Student: The target is a LAGLIDADG homing endonuclease from Mesangiospermae.

Target sequence: MALVIPEELKAKAEVWYGDEKGQERISFFLREVEMPNGLLPVKDIIECGFVEECGFVWVKQKKKVEHKFEKIGRQVSYGTEISAYVEKHKIRKLTGVKVKELLLWVNLAEIYAADPLAERITFKIPSGLSKTFPARHS

Starting minibinder: NFEKEVKKEFKNDPKMLKLFRKIKKMAKEYGITEEDIMITLILVQFSPFKVEKEKKEFAEKIIKFIKENGGDKEKVDKLVKEYLKNQ

Predicted starting complex, target first:
């Protein structure tokens, strides 16, 4: 299902094409909002966009990526089209990203991460519930 | 195997393992799928409820809703939002 970006947001967006530029921009956005690097381990980026006024960001990549955050012991999938609003320590209204819980992939609606080492990450799901995942020690 | 994954996840949480056994018993009685059991456990795990009784009540509410209305994600999410609003 294709990502539908509201025309008003699209008209205000800065857009970049290609993986090298896209990776640079994603890393920049995470740094600007004091989020840990590596929270959006997307690959083969086709395009990304950013609306400075509200923090809206999107990423289109060639293929779905699954990534395991070893420190918290959780596997997360990143779809071919992702969007969110970024703000200090938080990624809100997230789409296109899921976390594996037990044997199910659950949509993520929000990620909060104030720890620069990503040893504590909070995931919020669409129901409004949230859970903080501390670093695993075993 | 679903049960192995649940036991692995909650190996240090005997109260959640006890809840899992109760949910599994209810699910068998009501014809609830293993997927719906997993959804219920995930929602309890993500919930703000810290007391065993509150977790049990929340889980039972979800299971009864799924029995009566099906396990559609949007409907279950709406139930959870309304449940939290009334707490």
């Amino acid at each position: 299902m294709a990502l539908v970006i509201p025309e008003e947001l699209k008209a205000k967006a800065e857009v970049w094409y290609g993986d090298e530029k896209g990776q640079e921009r994603i890393s920049f956005f995470l740094r600007e909002v004091e989020m840990p690097n590596g929270l959006l381990p997307v690959k083969d980026i086709i395009e990304c966009g950013f609306v400075e006024e509200c923090g809206f960001v999107w990423v289109k990549q060639k293929k779905k990526v699954e990534h395991k955050f070893e420190k918290i012991g959780r596997q997360v999938s990143y779809g071919t089209e992702i969007s969110a609003y970024v703000e200090k320590h938080k990624i809100r209204k997230l789409t296109g990203v899921k976390v594996k819980e037990l044997l199910l992939w659950v949509n993520l609606a929000e990620i909060y991460a104030a720890d620069p080492l990503a040893e504590r990450i909070t995931f919020k799901i669409p129901s409004g519930l949230s859970k903080t995942f501390p670093a695993r020690h075993s | 195997n679903f049960e192995k994954e649940v036991k692995k996840e909650f190996k240090n949480d005997p109260k959640m393992l006890k809840l899992f056994r109760k949910i599994k018993k209810m699910a068998k009685e009501y014809g609830i799928t293993e997927e719906d059991i997993m959804i219920t456990l995930i929602l309890v795990q993500f919930s703000p409820f810290k007391v065993e009784k509150e977790k049990k009540e929340f889980a039972e509410k979800i299971i009864k809703f799924i029995k009566e209305n099906g396990g559609d994600k949007e409907k279950v999410d709406k139930l959870v939002k309304e449940y939290l609003k009334n707490q």

Tutor: Every structure and binding outcome here is a prediction, with no measurement behind it.

Student: The first mutant changes the binder's E to D at position 34 and D to N at position 77. E34 has no lasting target contact, while D77 touches target S127. How does it fare against the starting design?

Tutor: It is predicted to fare worse. N77 still touches S127, but binder V80 loses target S127 and L129. Neither mutation obviously explains that, and the starting design remains the running best.

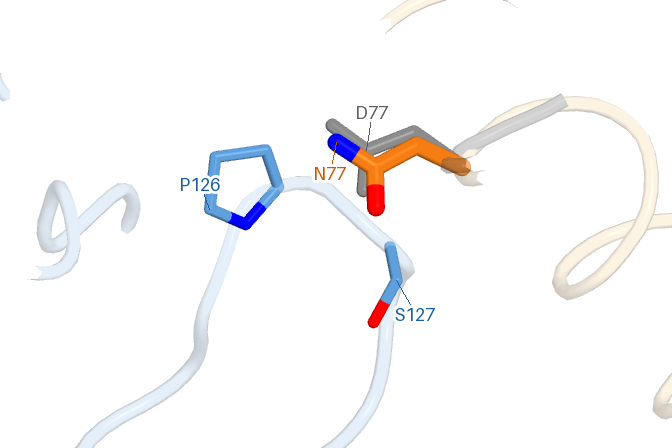
D to N at position 77 beside target P126 and S127, with the old side chain gray, the new one orange and the target blue. These views use one predicted model apiece and draw its polar contacts as dashes; the description keeps to bonds found in a majority of the models.

Student: V6 in helix 1 and L41 in helix 3 both rest against target L102. Do V to T at position 6 and L to A at position 41 reduce affinity?

Tutor: Yes, predicted affinity falls. Both positions lose L102, and although other binder residues reach it, binder E9 loses its salt bridge to target R74. Smaller or more polar side chains probably cover this leucine less well.

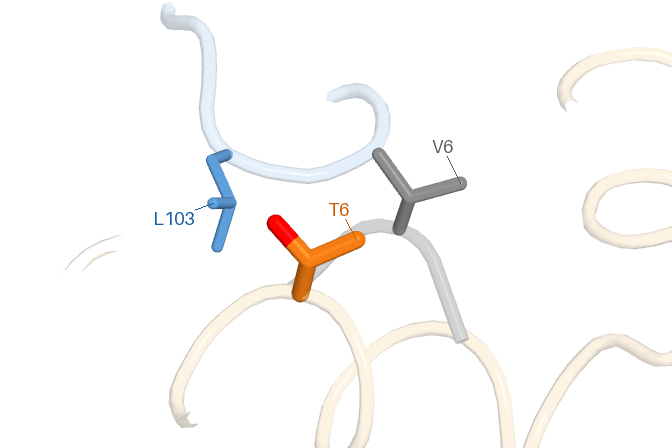
V to T at position 6 near target L103, with the old binder laid onto the new pose.

Student: I42 touches target E101, L104 and V106, and V80 touches target S127 and L129. Will I to W at position 42 with V to F at position 80 strengthen engagement?

Tutor: No, predicted engagement is far weaker, with no reliable placement of the binder. One or both rings may be too bulky to fit.

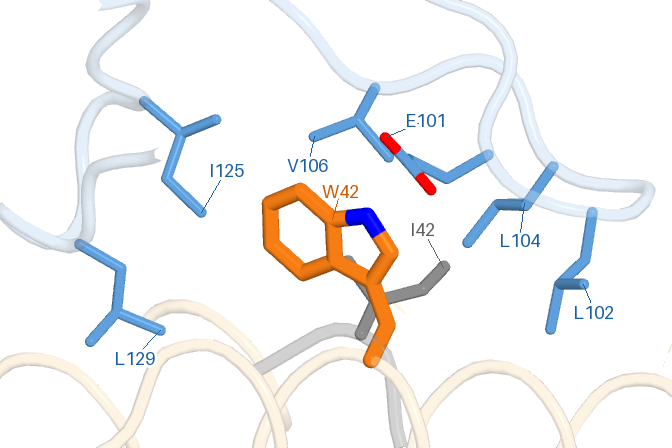
I to W at position 42 among target E101, L102, L104, V106, I125 and L129.

Student: L41 meets target L102, and L84 meets target L129. Assess whether L to K at positions 41 and 84 damages binding.

Tutor: It does; predicted binding suffers badly, and the complex becomes uncertain. Burying charges against leucines is probably costly, though either lysine could be responsible.

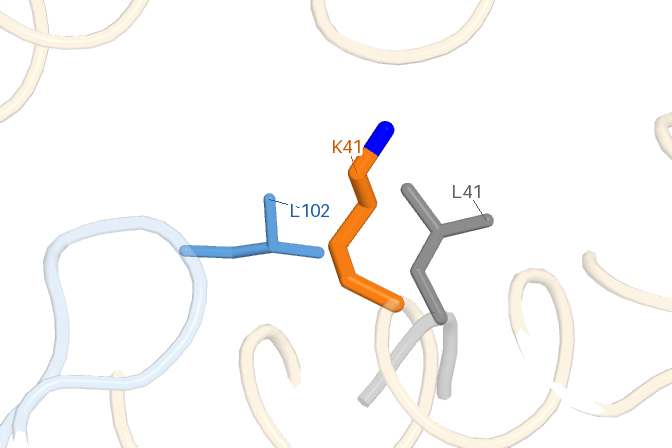
L to K at position 41 beside target L102.

Student: Q45 lies against target K131, and D77 against target S127. How does Q to D at position 45 with D to N at position 77 fare?

Tutor: It is predicted to fare better and becomes the running best. D45 forms a salt bridge with K131, despite the like charge of target E101 nearby, and N77 adds target P126. Since N77 also appeared in a losing mutant, the charge pair is the likelier cause, though it isn't tested alone.

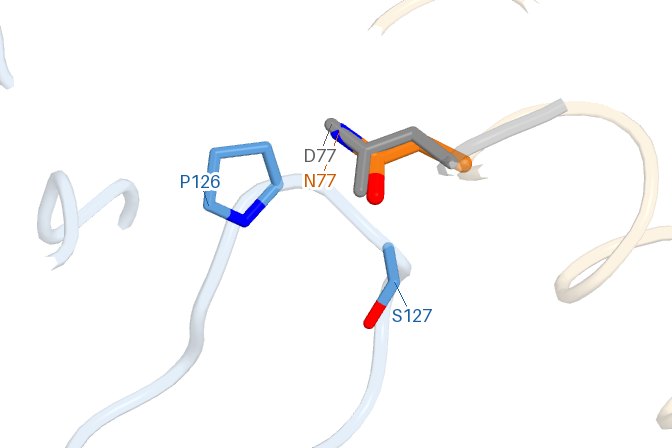
D to N at position 77 beside target P126 and S127.

Student: F46 spans target E101, I125, L129, S130 and K131. Does F to L at position 46 reduce affinity?

Tutor: Yes, predicted affinity drops sharply. Leucine loses E101 and S130, and binder E9 lets go of target R74. This stretch of target strands seems to need a broad ring.

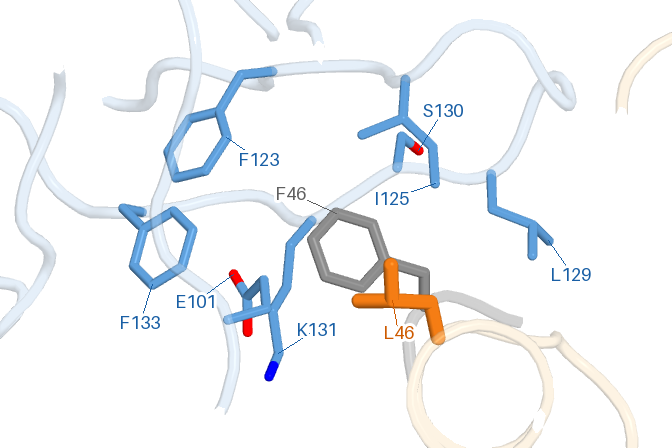
F to L at position 46 among target E101, I125, L129, S130 and K131.

Student: M38 lies along target L102, L103 and L104. Will M to Q at position 38 strengthen engagement?

Tutor: Yes, stronger engagement is predicted, making this the running best. Glutamine keeps L102 and L104 and hydrogen-bonds to the backbone of L103. Even a leucine-rich loop has polar backbone groups, and satisfying one probably helps. Binder F2 also gains L103, and binder E9 gains a salt bridge to target K131.

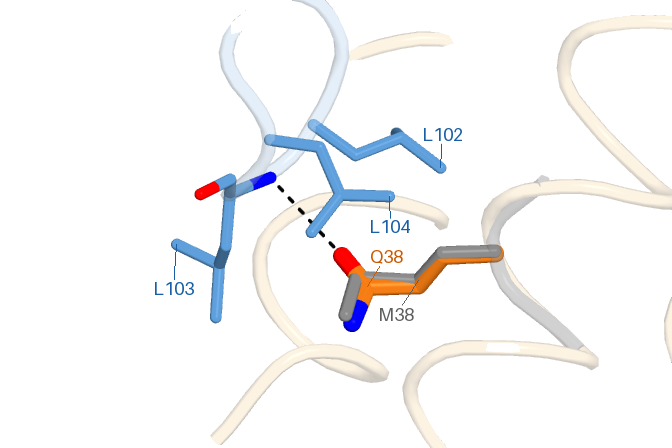
M to Q at position 38 beside target L102, L103 and L104.

Student: Q38 holds that backbone bond, while P48, in a binder loop, grazes target L129. Assess whether Q to H at position 38 with P to D at position 48 damages binding.

Tutor: It does; predicted binding suffers greatly, and no dependable arrangement emerges. Histidine may not reproduce glutamine's bond, or replacing the rigid proline may unsettle the loop.

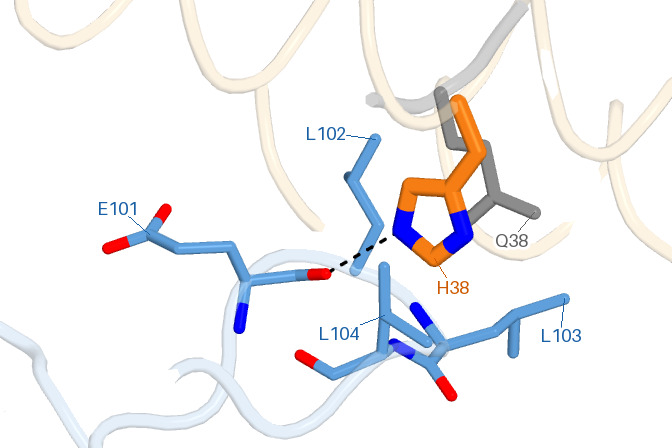
Q to H at position 38 near target E101, L102, L103 and L104.

Student: E9 forms salt bridges with target R74 and K131 and lies by target E101 and L102. I39 only brushes target L104. How does E to Y at position 9 with I to V at position 39 fare?

Tutor: Worse, by prediction. Y9 hydrogen-bonds to E101 and keeps L102, but both salt bridges go. V39 still brushes L104, so the lost charge is the likelier cause.

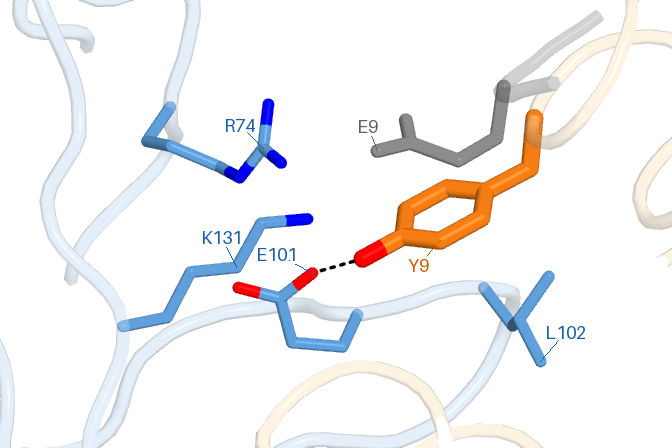
E to Y at position 9 among target R74, E101, L102 and K131.

Student: F46 covers target E101, I125 and L129 through K131, and L84 touches L129. Do F to Y at position 46 and L to M at position 84 reduce affinity?

Tutor: No, they raise predicted affinity, and both enter the running best. Tyrosine keeps the ring's contacts, adds target F133 and hydrogen-bonds to E101. M84 stays on L129, joined by binder S47. The hydroxyl is a plausible cause, but methionine may contribute.

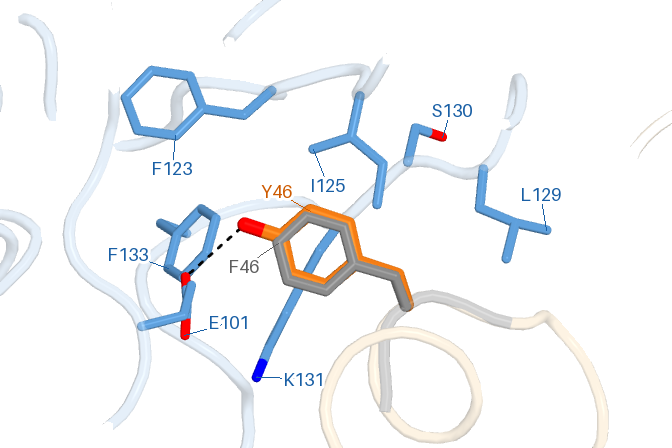
F to Y at position 46 among target E101, I125, L129, K131 and F133.

Student: N1 skims target L103, and I63 has no regular target contact. Will N to D at position 1 with I to V at position 63 strengthen engagement?

Tutor: No, predicted engagement is about as strong. Both remain peripheral, and neither is kept.

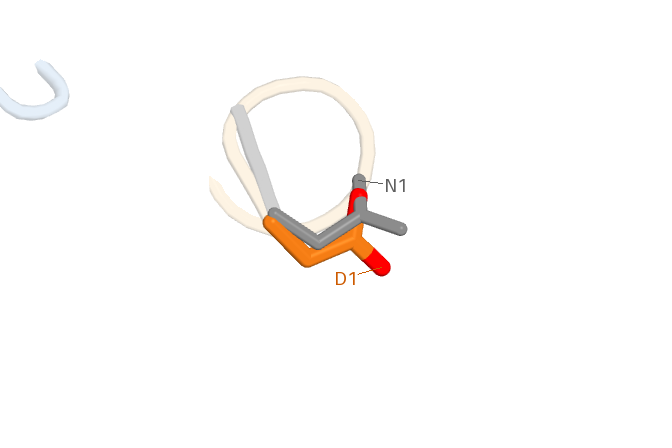
N to D at position 1, with no target residue close enough to draw.

Student: Q38 touches target L102 and L104 and bonds to the L103 backbone, while F58 in helix 4 meets target L129. Assess whether Q to L at position 38 with F to L at position 58 damages binding.

Tutor: It does; predicted binding suffers severely. L38 keeps both side-chain contacts but cannot make the hydrogen bond, and L58 leaves L129. The binder shifts, losing several helix 1 contacts. Either mutation could start that movement.

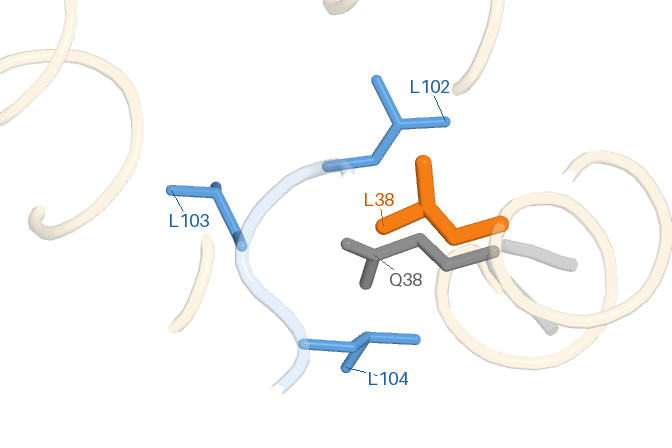
Q to L at position 38 beside target L102, L103 and L104.

Student: E35 touches target L104, and K81 touches target S127. How does E to F at position 35 with K to E at position 81 fare?

Tutor: About equally in the prediction, so the running best stands. F35 stays on L104, while E81 only grazes target P126 and S127. Both sites seem tolerant, though opposing effects could cancel.

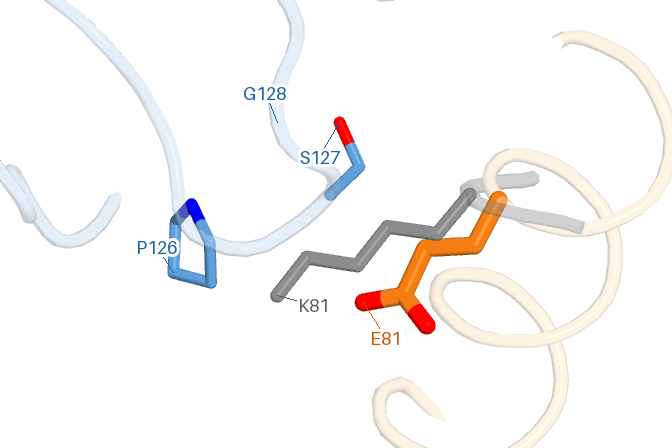
K to E at position 81 near target P126, S127 and G128.

Student: I39 makes only glancing contact with target L104. Does I to T at position 39 reduce affinity?

Tutor: No, predicted affinity stays about level, and I39 is retained. Threonine's contact is just as faint, so hydrophobicity probably matters little here.

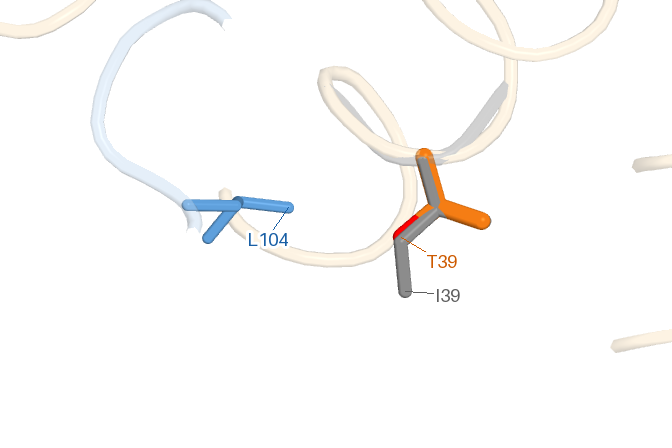
I to T at position 39 near target L104.

Student: Y46 bonds to target E101 and covers the strands from I125 to F133. Will Y to L at position 46 strengthen engagement?

Tutor: No, predicted engagement is much weaker. Leucine keeps target I125, L129 and K131 but loses E101, S130 and F133. It has now lost to both aromatics, suggesting that hydrophobicity cannot replace a ring's reach.

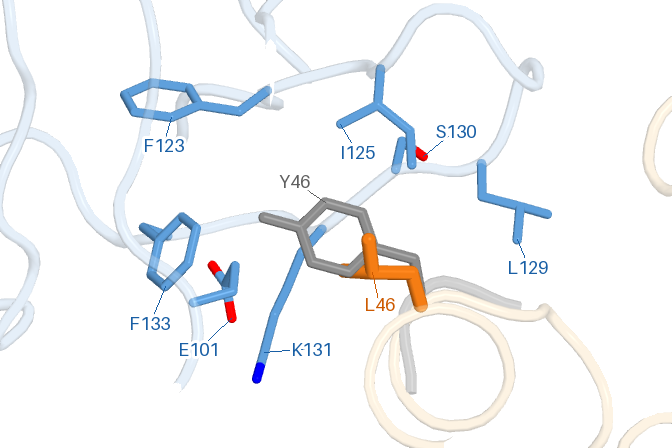
Y to L at position 46 among target E101, I125, L129, S130, K131 and F133.

Student: E35 rests on target L104. Assess whether E to R at position 35 damages binding.

Tutor: It doesn't; predicted binding is stable, and E35 stays. Arginine touches L104 too. With acidic, basic and aromatic residues all accommodated, charge seems unimportant here.

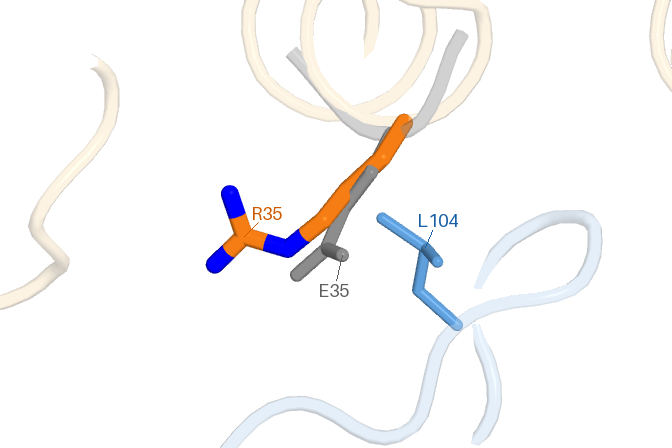
E to R at position 35 beside target L104.

Student: E5 leans on target L103. How does E to D at position 5 fare?

Tutor: It is predicted to fare about equally and isn't kept. The shorter acid still reaches L103, so the extra length seems dispensable.

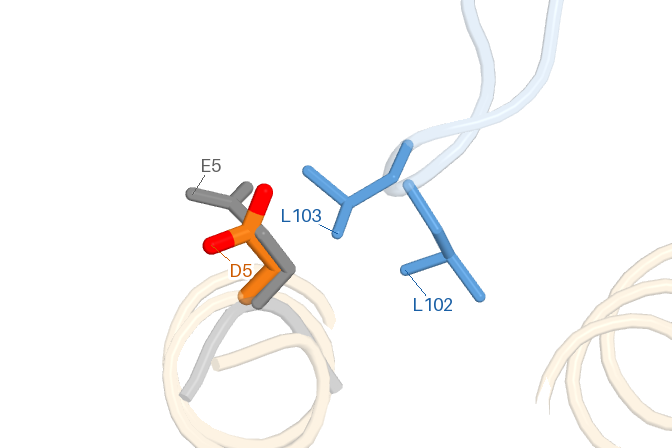
E to D at position 5 near target L102 and L103.

Student: With E5 on target L103 and N12 just brushing target H137, do E to F at position 5 and N to T at position 12 reduce affinity?

Tutor: Yes, predicted affinity is lower. F5 adds target L102 and binder K81 bonds to the backbone of target P126, but T12 leaves H137 and binder E9 loses target R74. That salt bridge may outweigh the gains, though which mutation breaks it is unclear.

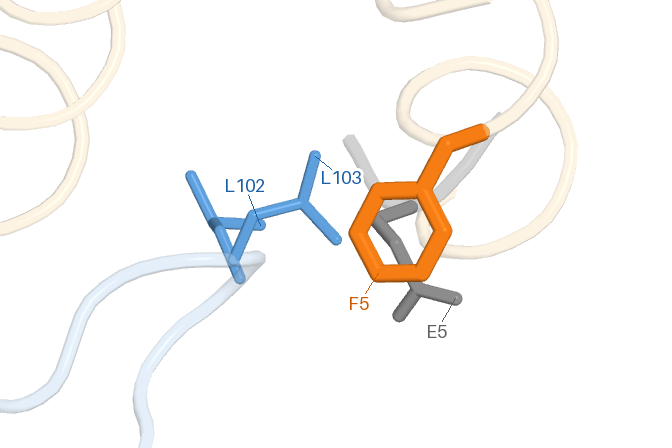
E to F at position 5 beside target L102 and L103.

Student: D45 pairs with target K131, close to target E101. Will D to E at position 45 strengthen engagement?

Tutor: No, predicted engagement is about as strong, so D45 stays. Glutamate keeps the salt bridge and sits clear of E101, while a few neighbouring contacts change. The negative charge appears to matter more than the length.

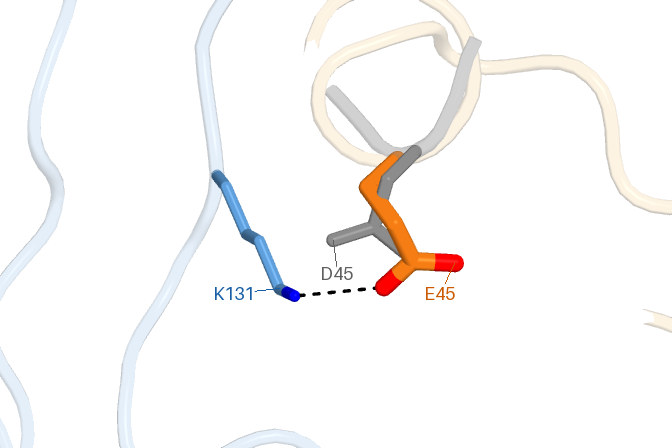
D to E at position 45 beside target K131.

Student: Which design is best overall?

Tutor: The one carrying M to Q at position 38, Q to D at position 45, F to Y at position 46, D to N at position 77 and L to M at position 84. It is predicted to bind far better than the start, with a confidently modelled interface.

Final sequence: NFEKEVKKEFKNDPKMLKLFRKIKKMAKEYGITEEDIQITLILVDYSPFKVEKEKKEFAEKIIKFIKENGGDKEKVNKLVKEYMKNQ

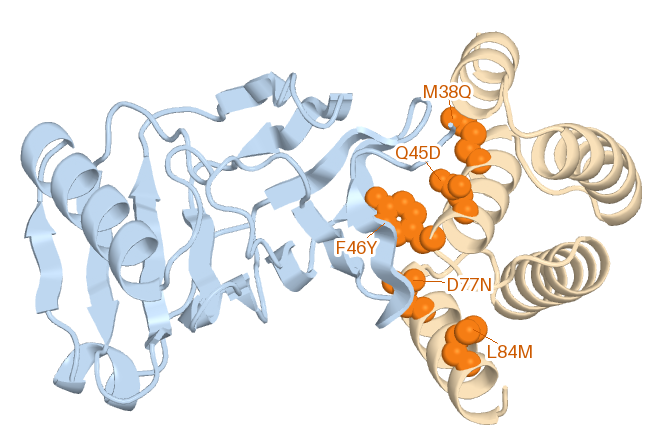
The whole final complex, with the target pale blue, the binder pale orange and side chains that differ from the start as orange spheres.

Student: What does this target want from a binder?

Tutor: The predictions favor an interface centred on helix 3. Binder position 46 needs an aromatic ring across the target strands, with tyrosine also bonding to target E101. Position 38 favors glutamine, which reaches the backbone of target L103. Acids suit position 45, facing target K131, and position 9, facing target R74 and K131.

Around these, the predictions favor hydrophobic cover: binder V6, L41 and I42 on target L102, and binder L43, F58, V80 and M84 on target L129. Binder positions 1, 35, 39 and 63 look tolerant.

The clearest thing to avoid is leucine at binder position 46. Paired mutations also argue, less directly, against shrinking 6, 41 or 58, large rings at 42 and 80, lysines at 41 and 84, and giving up the backbone bond at 38 or the charge at 9.